Single-residue variants of a minibinder against a demethylase

The target was a demethylase, possibly a single domain of it, with the sequence: MANIKDNKKGFKVIQISRKELVEELGQYGAIGICDYCNETASTGYYIAVLNQWFCPKCYQEWYHRATYYPEDAKVENRNFEFYKNIFGL

The starting minibinder, 87 residues long, had the sequence: SARRRRKRQVKRFKGILEDFGELAKDDPEAKEARRLIKKALKMLDEAEKRGDTRISPEFKAVFKELFKIIHKLYGVKAVLAILDKND

Computed backbone of the complex, before any changes:
Amino acid sequence: MANIKDNKKGFKVIQISRKELVEELGQYGAIGICDYCNETASTGYYIAVLNQWFCPKCYQEWYHRATYYPEDAKVENRNFEFYKNIFGL
Amino acid sequence: SARRRRKRQVKRFKGILEDFGELAKDDPEAKEARRLIKKALKMLDEAEKRGDTRISPEFKAVFKELFKIIHKLYGVKAVLAILDKND
């Protein structure tokens, strides 16, 4: 089941399994390939500010170096609300 | 190691492509899928010959196109079974 992932930096993030990606977005080619490293994963994180789905390793590496910028909020919120609605959150 | 992890991913993609091929091998509706399977396997073979274990953006695009066709023809359950088998 997809779920919103809390974090201390304030990013809007959804944990989404490969199964959930294929079930909801498979018709558009969503298949559980990490957008950073291009490797397959059975679970991962949709990062709304990037509009990308990362495997756990790439998510942690990105999160570690990431800084939240308030000027990104509008694009981030639009992306987040779109995918929140798709996964019934 | 990173190289070992990447080799494992290439093996997973090969297994998935082979299983899609078996699923589609005698299906007259699956000609384009079989073409894309051959193309994707050739891309992995060519990368292996040059020692490159990384999955290219070009391969990813071909694989996604193939996946849309396989998903349309055979449905979510068949696709997930093949993906999970090759983990």

All structures and effects described here were computational predictions, and none was confirmed by experiment.

Round 1. Binder valine 76, in helix 4, lay against target Val22 and Glu23 and was changed to alanine. The swap was expected to enhance affinity, and this variant replaced the starting design as the baseline. Ala76 kept both contacts, while binder His71 gained a hydrogen bond to the target's Val22 backbone and binder Leu80 reached target Arg18. The smaller side chain may have let the helices settle closer, outweighing contacts lost by binder Ile55 and Lys60.

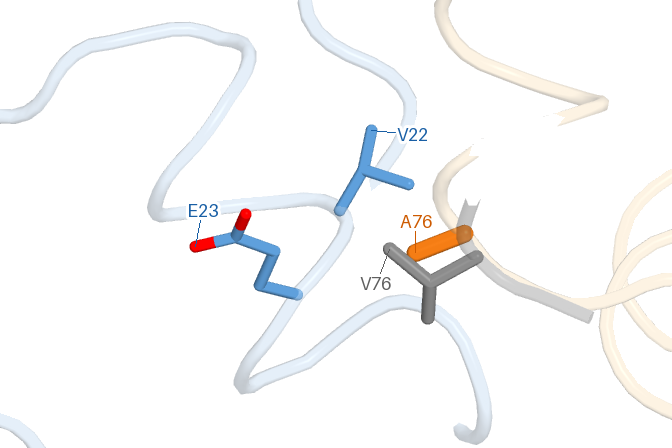
Binder valine 76 (old side chain, gray) to alanine (new, orange), with target Val22 and Glu23 in blue. Dashes in these pictures mark polar contacts in a single prediction; some don't hold up in repeat predictions, and the text doesn't count them.

Round 2. In binder helix 4, leucine 80 was changed to tryptophan. The leucine had rested against target Arg18, Lys19 and Val22. A large reduction in affinity was expected, and the baseline stood. Trp80 touched only Lys19, and the salt bridge between binder Asp84 and target Arg18 disappeared, suggesting that the indole ring fitted poorly against this target helix.

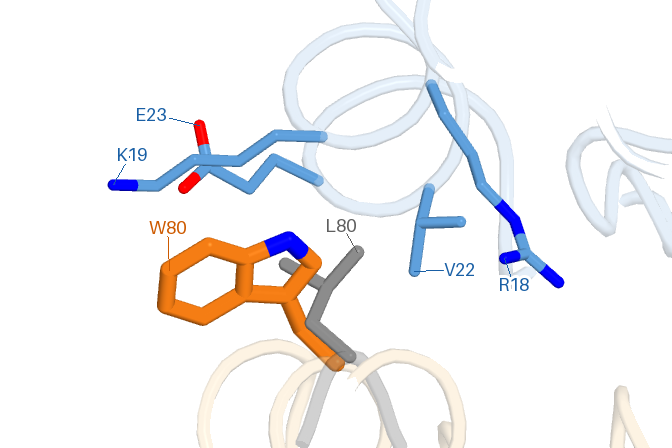
Binder leucine 80 to tryptophan, with target Arg18, Lys19, Val22 and Glu23.

Round 3. Lysine 60 of binder helix 3, which touched and hydrogen-bonded to target Asn38, was changed to arginine. This was expected to enhance affinity, and Arg60 joined Ala76 in the baseline. The arginine kept the Asn38 bond, lay against target Ile33, formed a salt bridge with Asp35 and bonded to the backbone of Ile33 and Cys34. Its guanidinium group, which donates hydrogen bonds in several directions, probably suited this target loop better than a single amine.

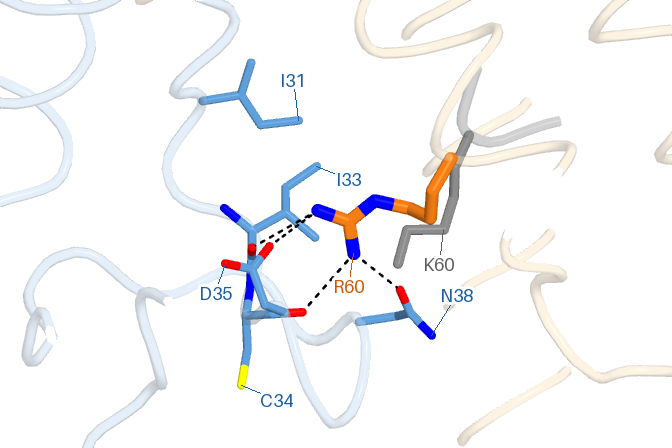
Binder lysine 60 to arginine, with target Ile33, Cys34, Asp35 and Asn38.

Round 4. The swap was phenylalanine 63 to tyrosine in binder helix 3, where the ring had contacted target Ile31. It was expected to reduce affinity sharply and was not kept. Tyr63 touched target Ile31 and Ile33, while binder Gln9 moved its hydrogen bonds from target Cys37 and Glu39 to Thr40. Placing a hydroxyl group beside two nonpolar side chains may have cost it hydration without supplying a partner.

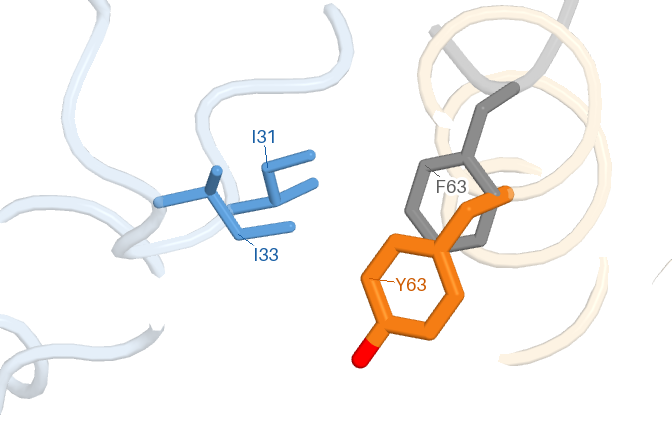
Binder phenylalanine 63 to tyrosine, with target Ile31 and Ile33.

Round 5. Binder leucine 80, in contact with target Arg18, Lys19 and Val22, was changed to arginine. Affinity was expected to be greatly reduced, so the leucine stayed. The binder could not be placed reliably on the target, leaving no new contacts to interpret. Repulsion from the positively charged Arg18 and Lys19 was a plausible contributor.

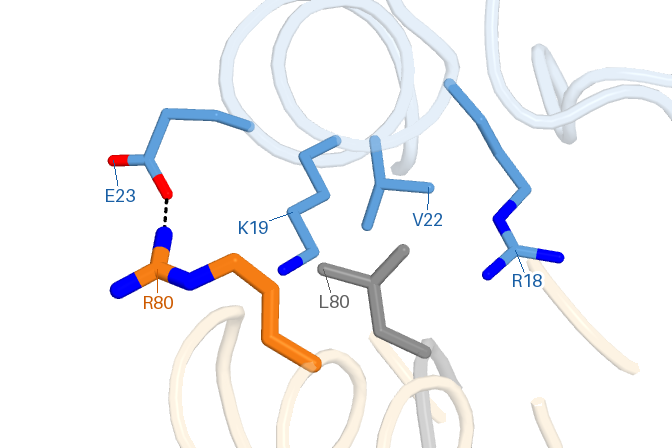
Binder leucine 80 to arginine, with target Arg18, Lys19, Val22 and Glu23.

Round 6. Isoleucine 55, a binder loop residue lying against target Asn38, was changed to arginine. The expected effect was a steep reduction in affinity, and the baseline was unchanged. Arg55 still touched Asn38 and added a salt bridge to target Glu39, but binder Gln9 lost its hydrogen bonds to Glu39 and the target's Cys37 backbone. The arginine may have competed with Gln9 for the same stretch of loop.

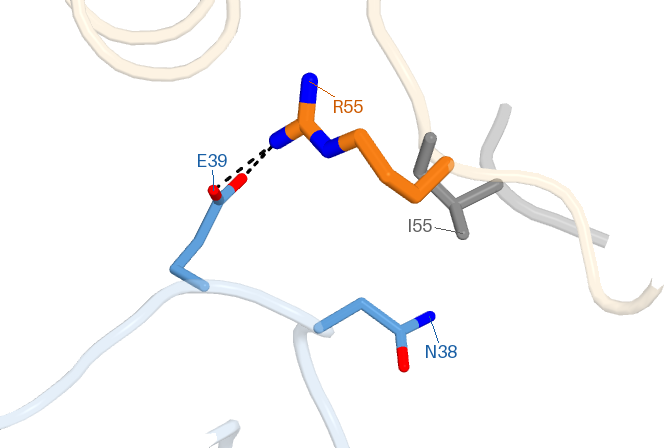
Binder isoleucine 55 to arginine, with target Asn38 and Glu39.

Round 7. This round changed binder leucine 80 to glutamate, replacing the side chain that met target Arg18, Lys19 and Val22. The swap was expected to reduce affinity and was set aside. Glu80 formed a salt bridge with Lys19 and still touched Val22, but it lost Arg18 and sat near target Glu23. Repulsion between the glutamates and the loss of nonpolar surface probably outweighed the new ion pair.

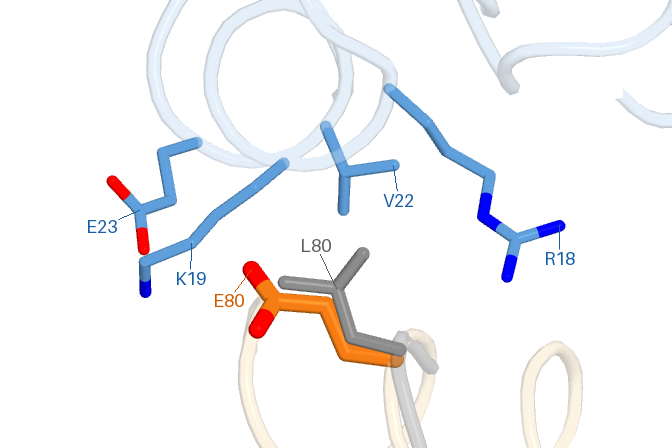
Binder leucine 80 to glutamate, with target Arg18, Lys19, Val22 and Glu23.

Round 8. In binder helix 3, histidine 71 was changed to tyrosine. The histidine had hydrogen-bonded to the backbone of target Val22 and touched Gly26. Reduced affinity was expected, and His71 remained. Tyr71 contacted target Val22, Gly26 and Gln27 and bonded instead to the Glu23 backbone. Binder Ala76 lost contact with Val22, and binder Arg60 lost its bond to target Ile33, so the longer side chain may have nudged the binder out of position.

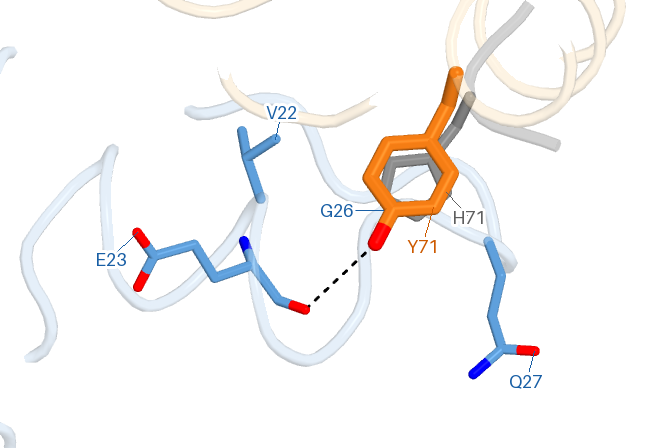
Binder histidine 71 to tyrosine, with target Val22, Glu23, Gly26 and Gln27.

Round 9. Glycine 15 of binder helix 1, which made no consistent contact with the target, was changed to arginine. Affinity was expected to be essentially unchanged, and the baseline kept the glycine. Arg15 likewise found no lasting partner, which probably explained the neutral result, although binder Arg60 lost its bond to the backbone of target Ile33.

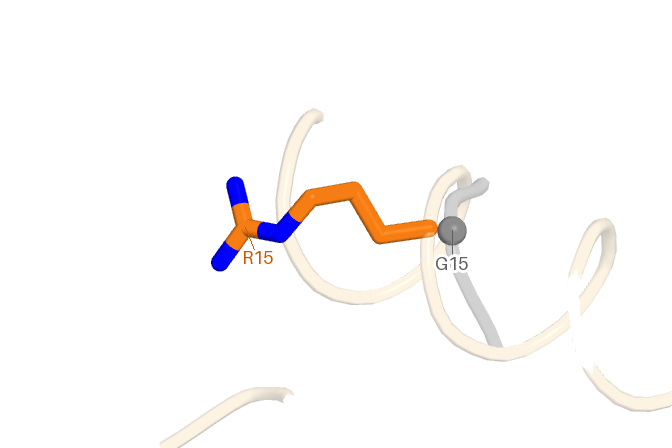
Binder glycine 15 to arginine, with no target residue near enough to be drawn.

Round 10. Binder leucine 80 was changed to phenylalanine at its site against target Arg18, Lys19 and Val22. The swap was expected to reduce affinity severely and was dropped. No dependable arrangement of the complex emerged, so contacts could not explain the loss. Together with the tryptophan result, it suggested that this site accommodated aromatic rings poorly despite their hydrophobicity.

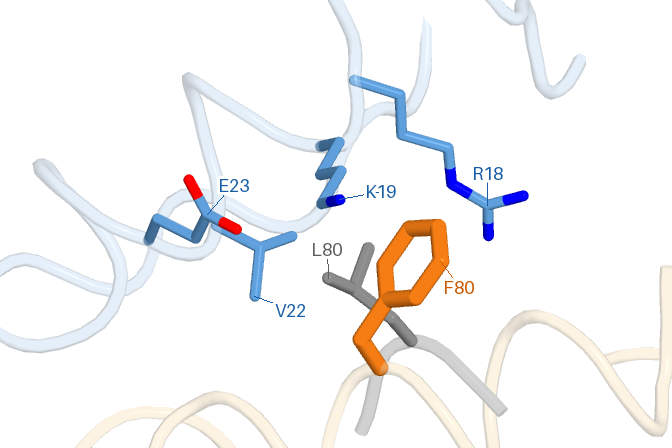
Binder leucine 80 to phenylalanine, with target Arg18, Lys19, Val22 and Glu23.

Round 11. Lysine 64, which touched target Gly29 from binder helix 3, was changed to valine. Enhanced affinity was expected, and Val64 was carried forward with Arg60 and Ala76. The valine kept Gly29 and added target Ile31, while binder Lys68 and His71 both reached target Gln27. A compact nonpolar group probably suited this uncharged stretch of loop, even though binder Arg60 no longer lay against target Ile33, nor binder Phe67 against Gly29.

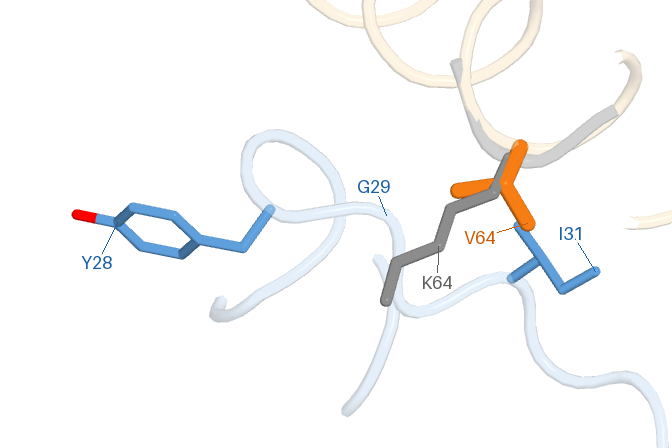
Binder lysine 64 to valine, with target Tyr28, Gly29 and Ile31.

Round 12. Binder histidine 71, bonded to the backbone of target Val22 and now touching Gly26 and Gln27, was changed to phenylalanine. This was expected to reduce affinity greatly, and the baseline held. Phe71 contacted all three residues but could not form the hydrogen bond. Tyrosine, which retained a bond to the target backbone, had incurred a milder penalty on the earlier baseline, suggesting that a polar group mattered here.

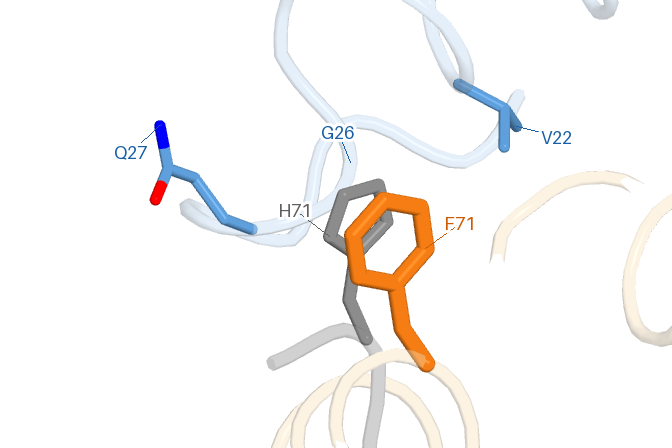
Binder histidine 71 to phenylalanine, with target Val22, Gly26 and Gln27.

Round 13. The swap was leucine 83 to valine in binder helix 4, where the leucine had leaned on target Arg18. A large reduction in affinity was predicted, and Leu83 was retained. Val83 kept Arg18 and added target Ile31, so its own contacts did not explain the result. Farther away, binder Gln9 traded its interactions with target Cys37, Asn38 and Glu39 for a bond to the Thr40 backbone, possibly reflecting a shift of the whole binder.

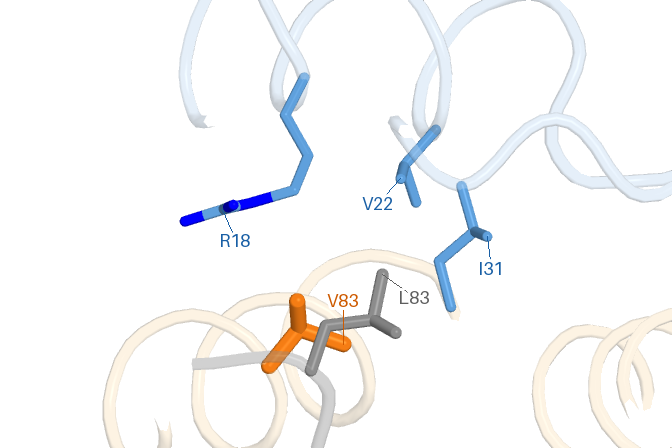
Binder leucine 83 to valine, with target Arg18, Val22 and Ile31.

Round 14. Phenylalanine 67 of binder helix 3, which spanned target Val22, Gly26 and Ile31, was changed to leucine. The swap was expected to reduce affinity strongly and was not adopted. Leu67 reached only Ile31, and binder Gln9 and Arg12 also lost contacts with the target loop. The broad aromatic ring was apparently needed to bridge the target's helix and loop.

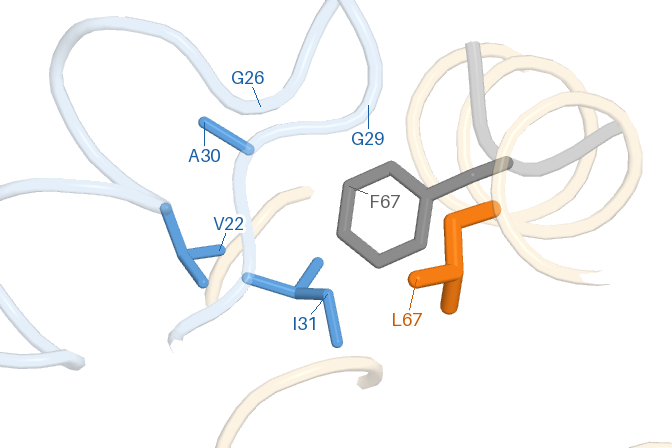
Binder phenylalanine 67 to leucine, with target Val22, Gly26, Gly29, Ala30 and Ile31.

Round 15. In binder helix 1, phenylalanine 13 sat against target Ile33 and was changed to methionine. Expected affinity was much reduced, leaving the baseline as it was. Met13 only grazed target Ile33, Asn38 and Thr40, and binder Gln9 again moved to Thr40. A flexible, slimmer chain probably covered Ile33 less well than the ring, even with binder Arg60 and Phe63 now touching that residue.

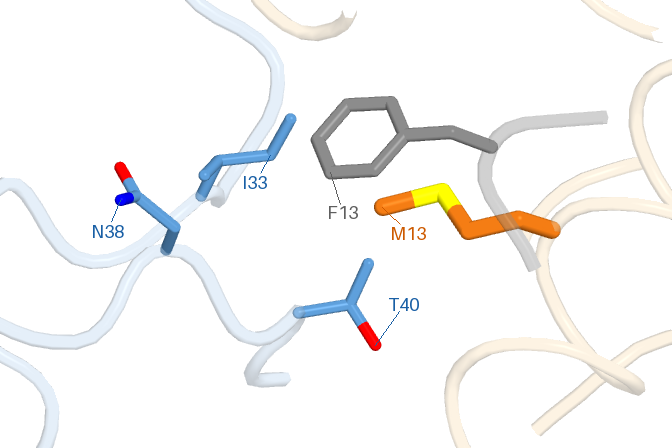
Binder phenylalanine 13 to methionine, with target Ile33, Asn38 and Thr40.

Round 16. Binder arginine 60 was changed to methionine. The arginine had formed a salt bridge with target Asp35 and hydrogen bonds to Asn38 and the backbone of Ile33 and Cys34. The swap was expected to reduce affinity steeply, so Arg60 stayed. Met60 made only glancing contact with target Ile31 and Asn38. Considered alongside lysine, this suggested that the site rewarded positive charge and multiple hydrogen-bond donors more than length alone.

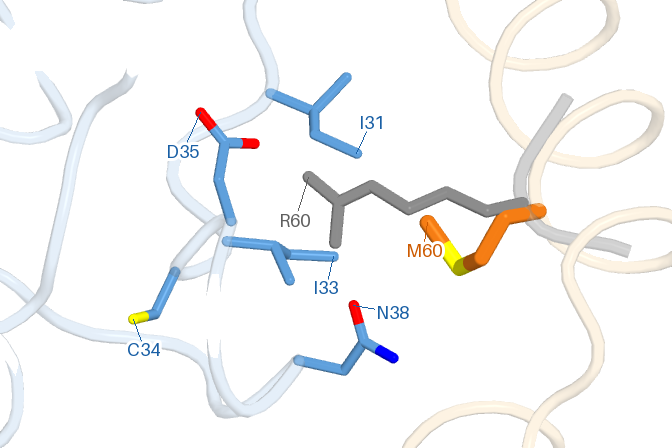
Binder arginine 60 to methionine, with target Ile31, Ile33, Cys34, Asp35 and Asn38.

Round 17. Binder leucine 80, nestled against target Arg18, Lys19 and Val22, was changed to isoleucine. Greatly reduced affinity was expected, and the swap was discarded. Ile80 kept Lys19 and Val22 but lost Arg18, and binder Gln9, Arg12 and Val64 also gave up contacts. Because the two side chains are isomers, the position of the branch probably mattered, rather than size or hydrophobicity.

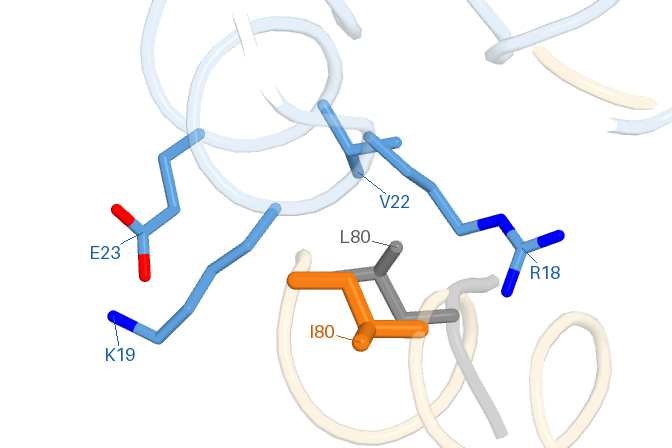
Binder leucine 80 to isoleucine, with target Arg18, Lys19, Val22 and Glu23.

Round 18. Lysine 68 of binder helix 3, which ran along target Gln27, Tyr28 and Gly29, was changed to glutamate. This was expected to reduce affinity sharply, and the lysine was kept. Glu68 retained Tyr28 and Gly29 but lost Gln27, while binder Gln9 lost interactions with target Cys37, Asn38 and Glu39. The shorter reach may have contributed, as may a negative charge near the backbone carbonyls at the end of the target helix.

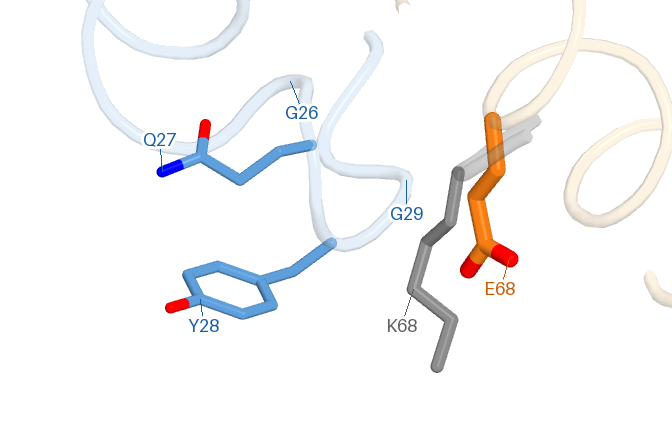
Binder lysine 68 to glutamate, with target Gly26, Gln27, Tyr28 and Gly29.

The best design combined valine 76 to alanine, lysine 60 to arginine and lysine 64 to valine. Together these swaps were expected to enhance affinity greatly over the start, and the interface was modelled with confidence. Its sequence was: SARRRRKRQVKRFKGILEDFGELAKDDPEAKEARRLIKKALKMLDEAEKRGDTRISPEFRAVFVELFKIIHKLYGAKAVLAILDKND

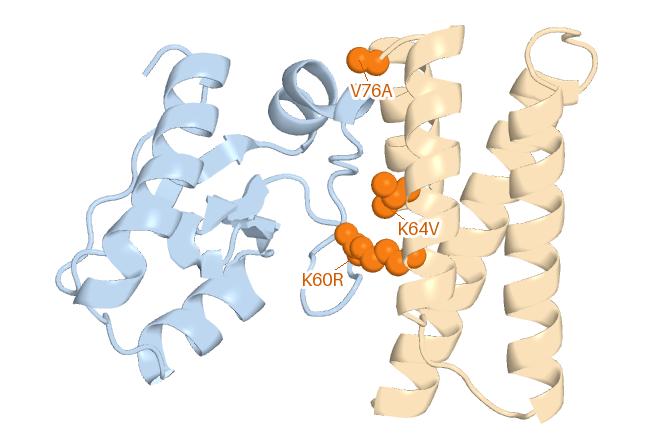
The final complex, with the target in pale blue, the binder in pale orange and binder side chains Arg60, Val64 and Ala76 as orange spheres.

Against the target helix around Val22, the predictions favored closely fitted binder side chains: a small alanine at 76, leucines at 80 and 83, and a histidine at 71 able to bond to the target backbone. From target Gly26 to Ile33, they favored a largely nonpolar binder surface of Phe13, Phe63, Val64 and Phe67, bordered by Lys68. The target loop from Ile33 to Asn38 was best served by an arginine at binder position 60, supplying both charge and hydrogen bonds. At the edges, binder Arg5, Gln9 and Arg12 engaged target Glu39, and binder Asp84 and Asp87 paired with target Arg18, although these positions were not varied.

The predictions disfavored aromatic, charged or differently branched residues at binder position 80, valine at 83, tyrosine or phenylalanine at 71, loss of the rings at 13 and 67, and an added hydroxyl at 63. They also disfavored methionine at 60, glutamate at 68 and arginine in place of Ile55. An added salt bridge or contact was not in itself enough to enhance predicted affinity.